Mutating a helical minibinder against N-(5'-phosphoribosyl)anthranilate isomerase

An aspartate in a loop, just past an alanine and a leucine, sets a negative charge beside nonpolar surface on N-(5'-phosphoribosyl)anthranilate isomerase from Pseudomonas. The site around it consists mostly of loops, including a stretch rich in proline and other hydrophobic residues. All structures and binding outcomes described here are computed predictions, and none comes from an assay.

The target sequence is: MTSTRLPSKLNVTWRVSRTECVIMPVPRGLIKVCGVRSLEDVQACVEAGADMIGLVMVPGSKRQLLEHQALVLRERIAGDAQVVGVFMDQPWDEVRRLSEVLALDHVQLHGSESGQQWEQLGRCTIRRIKPACYHVGCQEPTILPLVDAGAGDGVALDWPPGVSYPDALIAGGLTVNSVGALIRQLKPLGVDVSSGVEAQPGIKSARLIHEFCASARAAFQQI

The starting binder, of 83 residues, is: SKEEIELLGRRALRFLRRRARINKRYGKRYLRQEKRLGNMSKKEEREFKKYMKEFEKEFKKAEKELKKEFAQELKEYEKRERQ

Structure prediction before any mutation:
Amino acid sequence: MTSTRLPSKLNVTWRVSRTECVIMPVPRGLIKVCGVRSLEDVQACVEAGADMIGLVMVPGSKRQLLEHQALVLRERIAGDAQVVGVFMDQPWDEVRRLSEVLALDHVQLHGSESGQQWEQLGRCTIRRIKPACYHVGCQEPTILPLVDAGAGDGVALDWPPGVSYPDALIAGGLTVNSVGALIRQLKPLGVDVSSGVEAQPGIKSARLIHEFCASARAAFQQI
Amino acid sequence: SKEEIELLGRRALRFLRRRARINKRYGKRYLRQEKRLGNMSKKEEREFKKYMKEFEKEFKKAEKELKKEFAQELKEYEKRERQ
Repeated sequence: MTSTRLPSKLNVTWRVSRTECVIMPVPRGLIKVCGVRSLEDVQACVEAGADMIGLVMVPGSKRQLLEHQALVLRERIAGDAQVVGVFMDQPWDEVRRLSEVLALDHVQLHGSESGQQWEQLGRCTIRRIKPACYHVGCQEPTILPLVDAGAGDGVALDWPPGVSYPDALIAGGLTVNSVGALIRQLKPLGVDVSSGVEAQPGIKSARLIHEFCASARAAFQQI
Repeated sequence: SKEEIELLGRRALRFLRRRARINKRYGKRYLRQEKRLGNMSKKEEREFKKYMKEFEKEFKKAEKELKKEFAQELKEYEKRERQ
């Protein structure tokens, strides 16, 4: 069995639209910076070469953006960085509407969202799961698992020994100092960072963003 | 308004073109990585390159369809303004 889900010789005329994005197999070495809240944060991410920028729209989050704030940041994300909207247990209609208004490349579902309607929302869906729930090759082609080992306070829990995550982003307490070793150990598809590049909760540091991206990139080139 | 329809059309077209660039870049990175790791035969490489070309054709078709959709909306808007 190949490590990728390449289309067969069957017709690949399936749709390319604003709401049903078709994506090539995802390359290894993706770097996501989540919880971006200011234009300075956006600039740092773009300059550092982050592949994905996360806009958190979860009510009550320290990193929450209101719709108008997210739109301002979205308009300034230059280049080819992909834009991810982060949601948690919000109504399907609202998530769909925001995904269209903000022209999101991905929708990240952090809660207990279930049901086939979420597949129709976006074939570019990121699903937060716990390490115990990860199994190699068990994901739909349009769903990108984000394996989160965090306890919700920026502190990483233990990663199961001897397990690798070739089809997933890894998250949970990653820092400039830890990301290289974790990439070498876990061999993930990509990494996701939020608090580990903050000077204070909810306040990103451009220096840490640059250092994180450089460290992650160097480690990905070694594996 | 006419200006709103034109603005929406330009934004949608820009987004679609950006998606095409990202997908092409991702496909090239993926192919390079799999070749480096020895995970791709010559046959599989040819199949993947064919897949990338088919995908580019679909983006071009979608671009044409999008342009037609907004052109039709402008035509219908102008017809209503005359009535």

Helix 1 of the binder supplies most of the starting interface, including salt bridges to that aspartate, target Asp105, while helix 2 lies against the target's N-terminal region. Each mutant is made from, and compared with, the best design so far, called the incumbent. Mutations are always in the binder.

1. Arg19→Gln/Glu73→Leu alters both helices. Arg19, in helix 1, rests against target Cys21 and forms a salt bridge with Asp105, whereas Glu73, in helix 2, has no lasting target contact. The mutant is predicted to bind worse. Gln19 hydrogen-bonds to target Asp105 in a shifted pose, and Leu73 stays off the interface. Losing the charge at position 19 is the likelier cause, though the mutations are not separated.

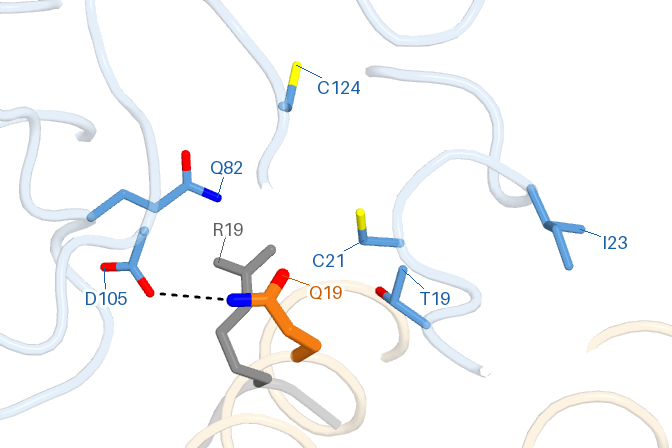
Arg19→Gln near target Cys21 and Asp105, with the old side chain gray, the new one orange and target residues blue. Only one of the repeated predictions is pictured each time, with dashes for its possible hydrogen bonds; the description keeps to bonds found in a majority of the models.

2. Arg19→His puts a shorter, mostly neutral ring in place of the arginine paired with target Asp105. Predicted binding is reduced. His19 only grazes target Glu20 and Val22, and as the binder moves, its Tyr51 and Phe59 lose target Trp14 and Val16, respectively. Histidine probably lacks the reach and charge that suit this position.

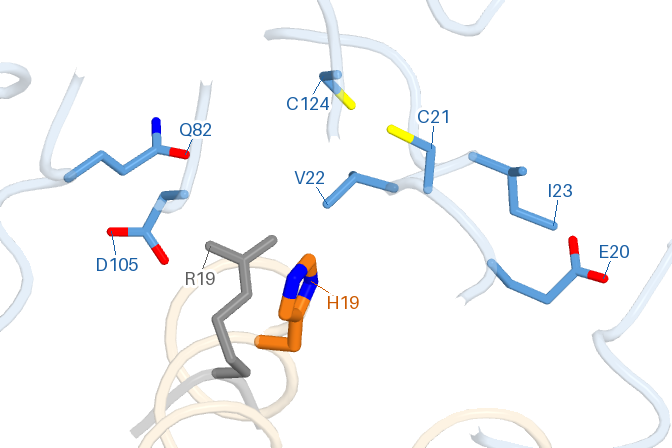
Arg19→His near target Glu20, Val22 and Asp105.

3. Arg19→Phe/Tyr51→Met/Met52→Tyr replaces the same arginine and two helix 2 residues that lie against target Met24, with Tyr51 also touching target Pro7 and Trp14. The combination is predicted to be strongly deleterious. No reliable pose emerges, so contacts cannot show which mutation matters most.

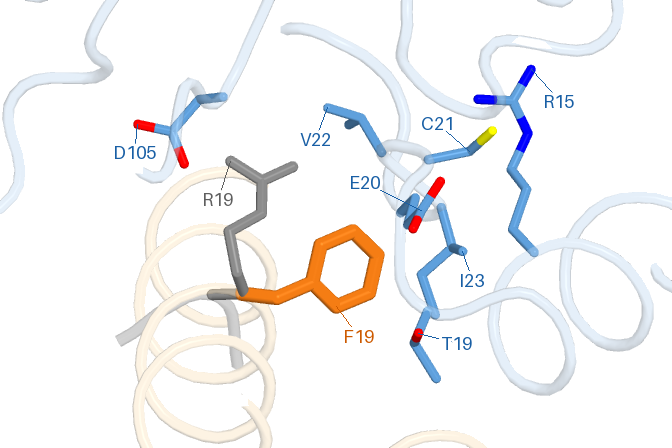
Arg19→Phe with target Cys21, Val22 and Asp105.

4. Ala12→Gln/Gln33→His changes two widely spaced positions in helix 1. Ala12 brushes target Arg18, while Gln33 lies against target Pro27 and Arg28 and hydrogen-bonds to the latter's backbone. This mutant is inferior by the score. Gln12 remains marginal, and His33 makes only glancing contact with target Arg28 and Ile223. The lost hydrogen bond and packing at position 33 are a plausible cause, but neither mutation is tested alone.

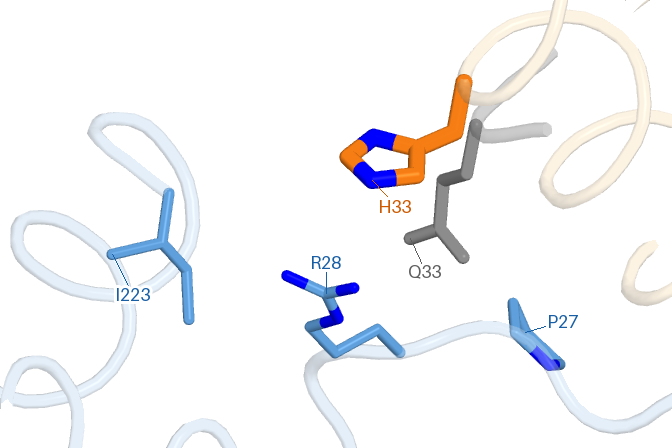
Gln33→His beside target Pro27, Arg28 and Ile223.

5. Ala12→Leu/Arg14→Leu/Ile22→Ala places leucine at two positions with little or no target contact and trims Ile22, which sits against target Asp80 and Gln82. Predicted binding is greatly reduced. The complex cannot be modelled with confidence. Alanine may leave a gap in the interface, although the leucines could also contribute.

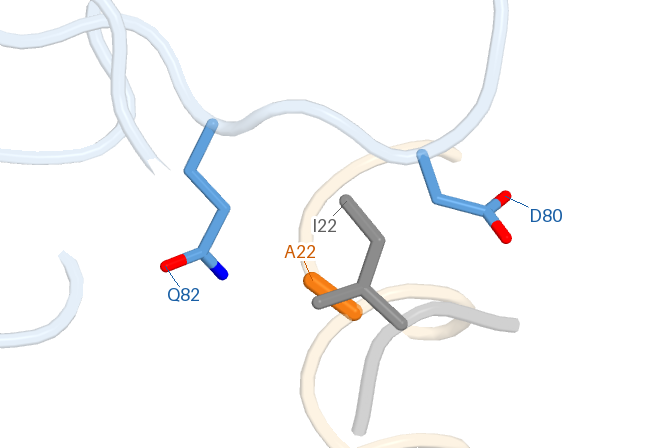
Ile22→Ala opposite target Asp80 and Gln82.

6. Arg18→Met/Gln33→Gly exchanges two polar side chains. Binder Arg18 pairs with target Asp105 and hydrogen-bonds to the Ala81 backbone, close to the like charge of target Arg74; Gln33 bonds to the backbone of target Arg28. The mutant is predicted to bind far worse. Its placement is uncertain, but neither replacement can make those side-chain bonds, and glycine may also loosen the helix.

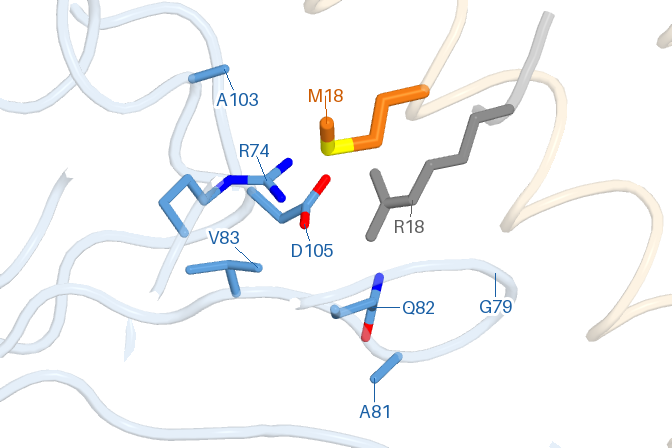
Arg18→Met among target Arg74, Ala81 and Asp105.

7. Tyr26→Asn/Glu44→Pro/Ala62→Glu spans both helices. Tyr26 lies on target Pro27, Leu30 and Gln82, hydrogen-bonding to the last; in helix 2, Glu44 has no stable partner and Ala62 touches target Val16. These mutations are predicted to diminish binding sharply. Without a trustworthy pose, the lost ring, a proline within a helix and a charge beside valine all remain possible causes.

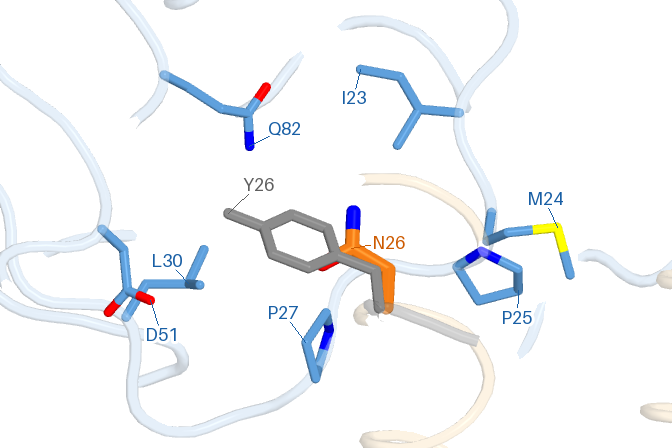
Tyr26→Asn, with the mutant laid onto the earlier design's pose, near target Pro27, Leu30 and Gln82.

8. Arg19→Phe, now alone, replaces the arginine that meets target Cys21 and Asp105. It is predicted to be deleterious. Phe19 keeps the cysteine contact, but the binder shifts and its Arg18 loses its bonds to target Ala81 and Asp105. Glutamine, histidine and phenylalanine together suggest that position 19 prefers a positive charge.

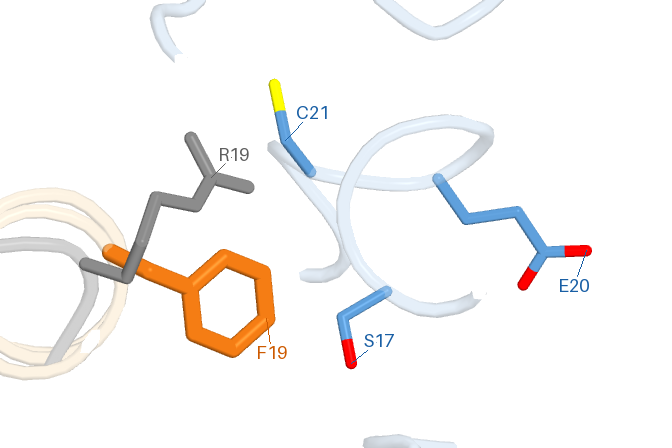
Arg19→Phe, with the old binder laid onto the new pose, near target Ser17, Glu20 and Cys21.

9. Phe15→Tyr/Arg18→Met/Phe55→Tyr adds two hydroxyl groups and replaces one of the arginines paired with target Asp105. Phe15 touches target Ala103, and Phe55, in helix 2, meets target Trp14, Val22 and Met24. The result is far inferior by the score. No dependable pose is available to explain it. Met18 is shared with mutant 6, but the hydroxyls might also sit poorly against nonpolar partners.

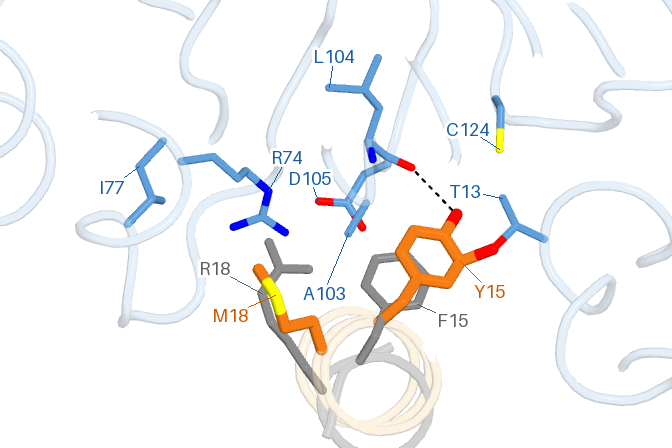
Phe15→Tyr and Arg18→Met near target Arg74, Ala103 and Asp105.

10. Arg14→Leu/Arg18→Ser removes two positive charges a turn apart in helix 1. Arg14 has no steady partner, while Arg18 bonds to target Ala81 and Asp105 and lies near target Arg74. Predicted binding is improved, and this mutant becomes the incumbent. In a shifted pose, Leu14 rests on target Arg74, Glu75 and Ala78, and Ser18 hydrogen-bonds to Arg74 and the Ala78 backbone. New packing and less charge repulsion probably outweigh the lost salt bridge, though the credit belongs to the pair.

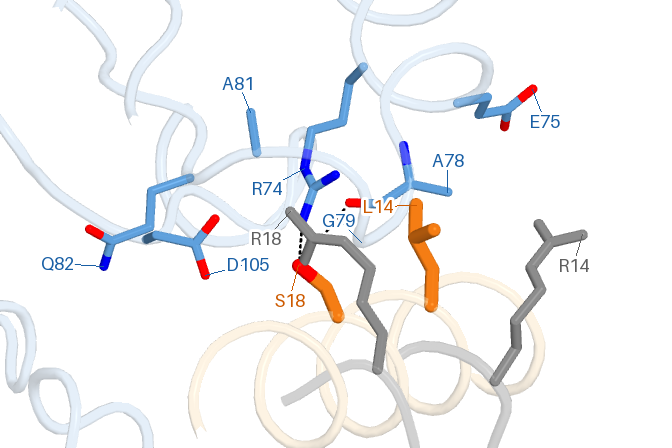
Arg14→Leu and Arg18→Ser with target Arg74, Glu75 and Ala78.

11. Ile22→Met/Arg29→Val acts farther along helix 1. In the incumbent, Ile22 touches target Ala81 and Gln82, while Arg29 lies on target Pro27, bonds to the Gly29 backbone and pairs with Asp51. The mutant is predicted to bind much worse. Its pose is unresolved. Valine cannot supply arginine's polar bonds, and flexible methionine may fit less snugly than isoleucine.

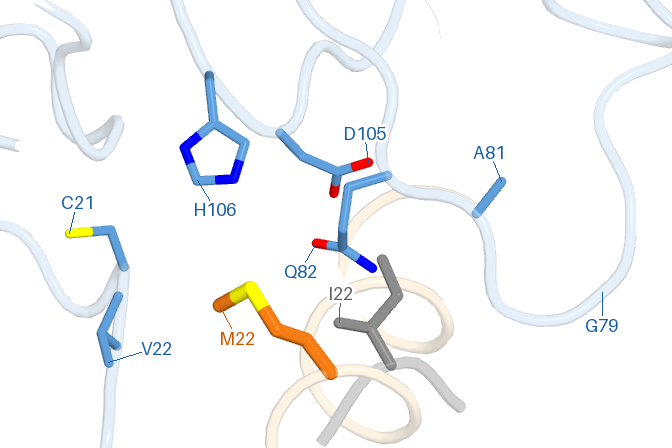
Ile22→Met near target Gly79, Ala81 and Gln82.

12. Tyr30→Gln substitutes an amide for a helix 1 ring that rests on target Pro25. The mutation is predicted to diminish binding. Gln30 touches target Pro27 instead, and the binder shifts, parting its Leu14 and Ser18 from target Ala78 despite some gains along helix 2. Aromatic rings stack well on proline, so this one may help hold helix 1 in register.

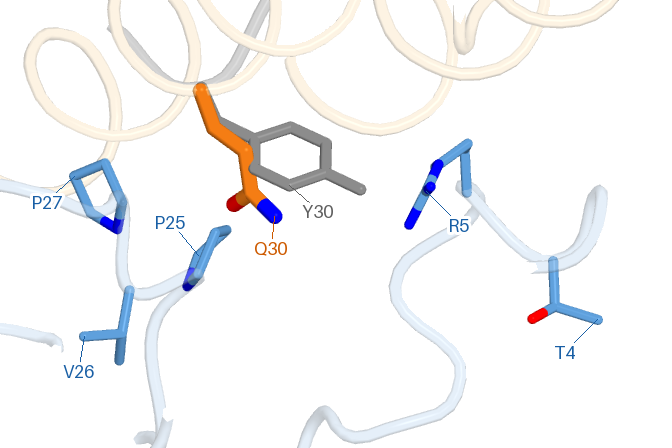
Tyr30→Gln beside target Pro25 and Pro27.

13. Arg19→Lys changes the shape of the cation that pairs with target Asp105 and, in the incumbent, both touches Cys21 and bonds to its backbone. The mutation is predicted to be beneficial and is carried forward. Lys19 lies against target Val22 and Ala103 and hydrogen-bonds to the Leu104 backbone, while binder Phe15 gains target Leu71, Arg74 and Glu75. The salt bridge is absent from this model, so the gain may come from a smaller cation letting the helix settle differently.

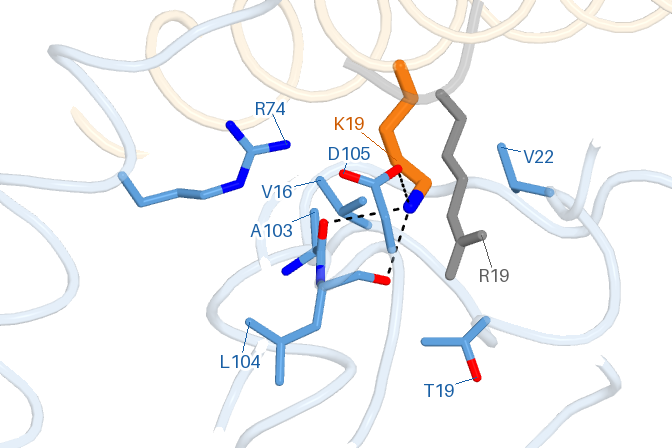
Arg19→Lys among target Val22, Ala103, Leu104 and Asp105.

14. Phe15→Asn/Glu58→Ile makes one position polar and another nonpolar. Phe15 now touches target Val16, Leu71, Arg74, Glu75, Leu102 and Ala103, whereas Glu58, in helix 2, has no persistent contact. Predicted binding is reduced. Asn15 retains only target Ala103, Ile58 skims Val16, and binder Arg11 and Leu14 lose their packing on target Leu71 and Glu75. Asparagine is probably too small and polar to cover this patch.

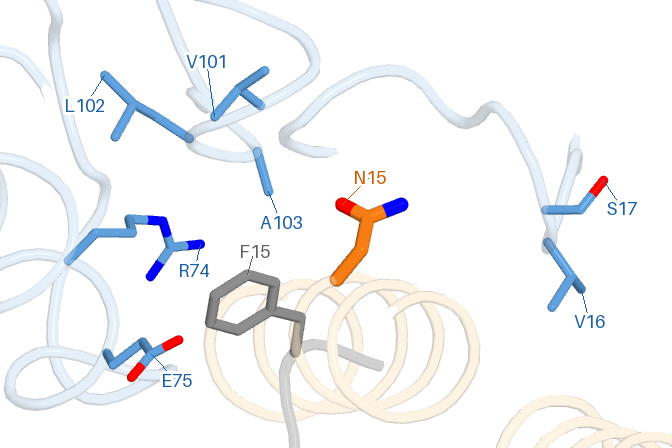
Phe15→Asn with target Arg74, Glu75 and Ala103.

15. Tyr26→Pro replaces a ring that meets target Pro27, Asp51 and Gln82 and bonds to the Asp51 backbone. This single mutation is predicted to be severely deleterious. No credible pose remains. Proline both removes the aromatic surface and lacks the amide hydrogen that a helix needs, and either effect could be responsible.

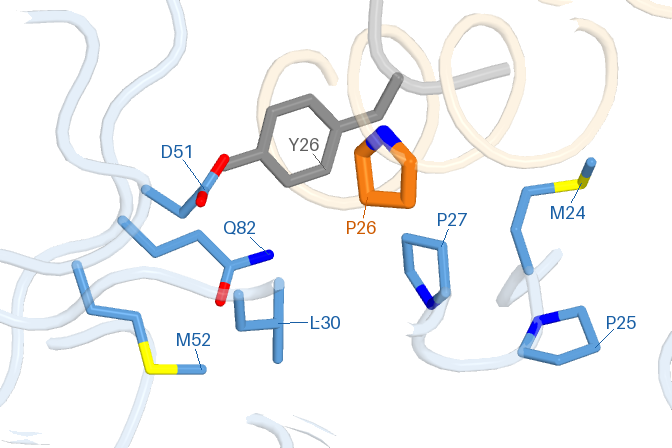
Tyr26→Pro near target Pro27, Asp51 and Gln82.

16. Leu14→Tyr/Lys19→Glu/Tyr51→Val combines a charge reversal with two changes of size. Leu14 touches target Glu75; Lys19 meets target Val22, Ala103 and Leu104; and Tyr51 lies on target Leu6 and Met24 and bonds to the Ile23 backbone. The mutant is predicted to bind worse. The binder relocates, with Tyr14 against target Arg96, Ser99, Glu100 and Leu121, Glu19 paired with target Arg123, and Val51 on target Thr2. Repulsion between Glu19 and target Asp105 may encourage the move, though it is not isolated here.

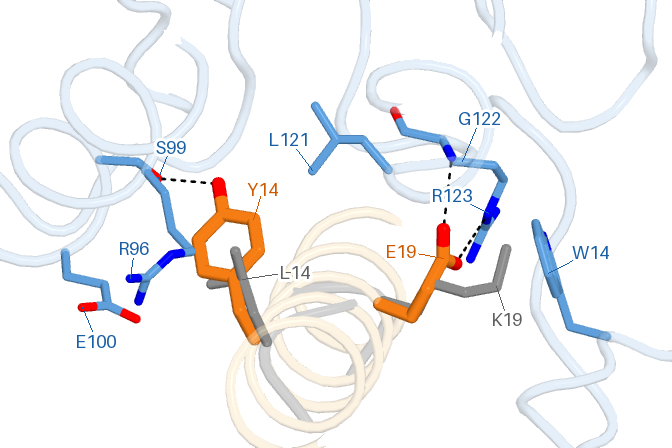
Lys19→Glu and Leu14→Tyr, with the old binder laid onto the new pose, near target Ser99, Glu100 and Arg123.

17. Asn23→Phe/Tyr26→Trp/Phe55→Gln redistributes aromatic surface. Asn23 touches target Met24, Tyr26 meets target Pro27, Asp51 and Gln82, and Phe55 covers target Val22 and Met24. Together the mutations are predicted to boost binding, and all three enter the incumbent. Phe23 lies on target Met24 and Pro25, Trp26 adds target Met24, Val26 and Leu30 to the tyrosine's packing partners, and Gln55 keeps only target Val22. Larger rings on helix 1 probably cover this hydrophobic loop more fully, but no one mutation can claim the gain.

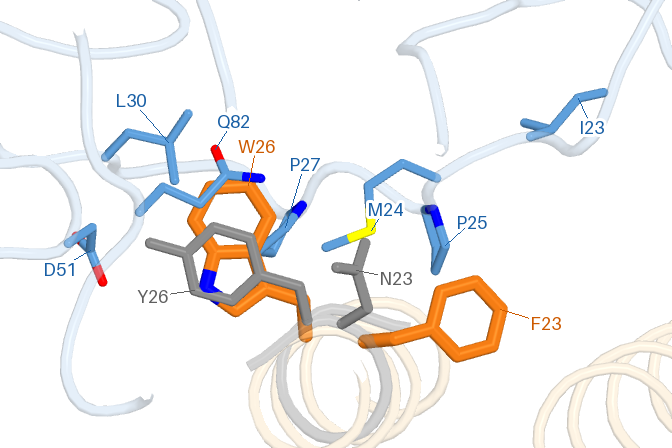
Tyr26→Trp and Asn23→Phe with target Met24, Pro25, Pro27 and Leu30.

18. Phe15→Pro/Ile22→Val alters two nonpolar residues of helix 1. Phe15 lies across target Leu71, Arg74, Glu75 and Ala103, and Ile22 against target Gly79, Ala81 and Gln82. Predicted binding is greatly reduced. Pro15 reaches only target Ala103, Val22 touches target Trp14 and Gln82, and binder Ser18 loses its bond to the backbone of target Gly79. Loss of the ring and distortion of the helix are likely causes, perhaps compounded by the shorter valine.

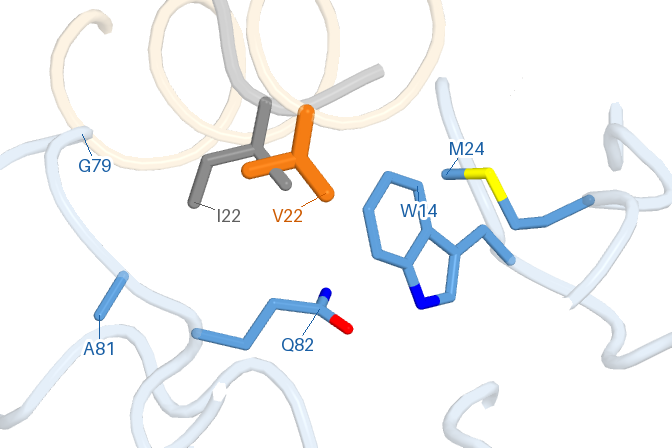
Ile22→Val near target Trp14, Gly79, Ala81 and Gln82.

The best design overall is mutant 17, which carries Arg14→Leu/Arg18→Ser/Arg19→Lys/Asn23→Phe/Tyr26→Trp/Phe55→Gln. It is predicted to bind far better than the starting design, and its interface is modelled with confidence.

Its sequence is: SKEEIELLGRRALLFLRSKARIFKRWGKRYLRQEKRLGNMSKKEEREFKKYMKEQEKEFKKAEKELKKEFAQELKEYEKRERQ

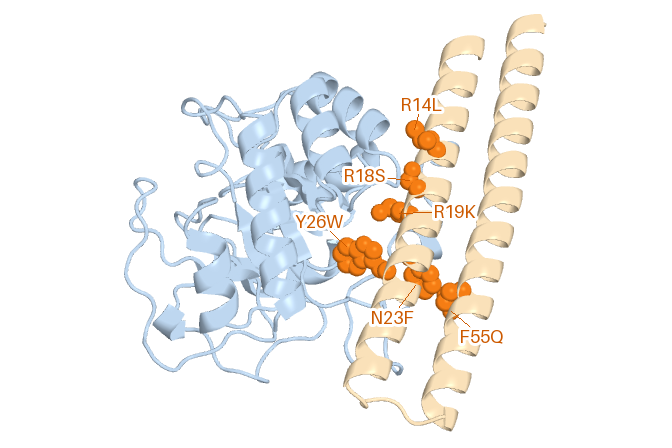
The whole final complex, with the target pale blue, the binder pale orange and side chains that differ from the start shown as orange spheres.

The predictions favor a binder whose helix 1 carries the interface. Against the target helix bearing Leu71, Arg74 and Glu75, they favor nonpolar Leu14 and aromatic Phe15, accompanied by a small, neutral Ser18. Position 19 does best with a positive charge, and of those tried with lysine, which in the final model pairs with target Asp105. Against the target's hydrophobic stretch from Met24 to Leu30, they favor broad rings: Phe23, Trp26 and Tyr30.

Three other binder residues appear worth keeping, though each is mutated only alongside others: Ile22 for packing on target Gly79, Ala81 and Gln82, Arg29 for its salt bridge to target Asp51, and Gln33 for its hydrogen bond to the backbone of target Arg28. Helix 2 plays a supporting part through Phe48, Tyr51 and Gln55. The predictions disfavor proline within the helices, neutral or acidic residues at position 19, and small or polar replacements for the rings at positions 15, 26 and 30.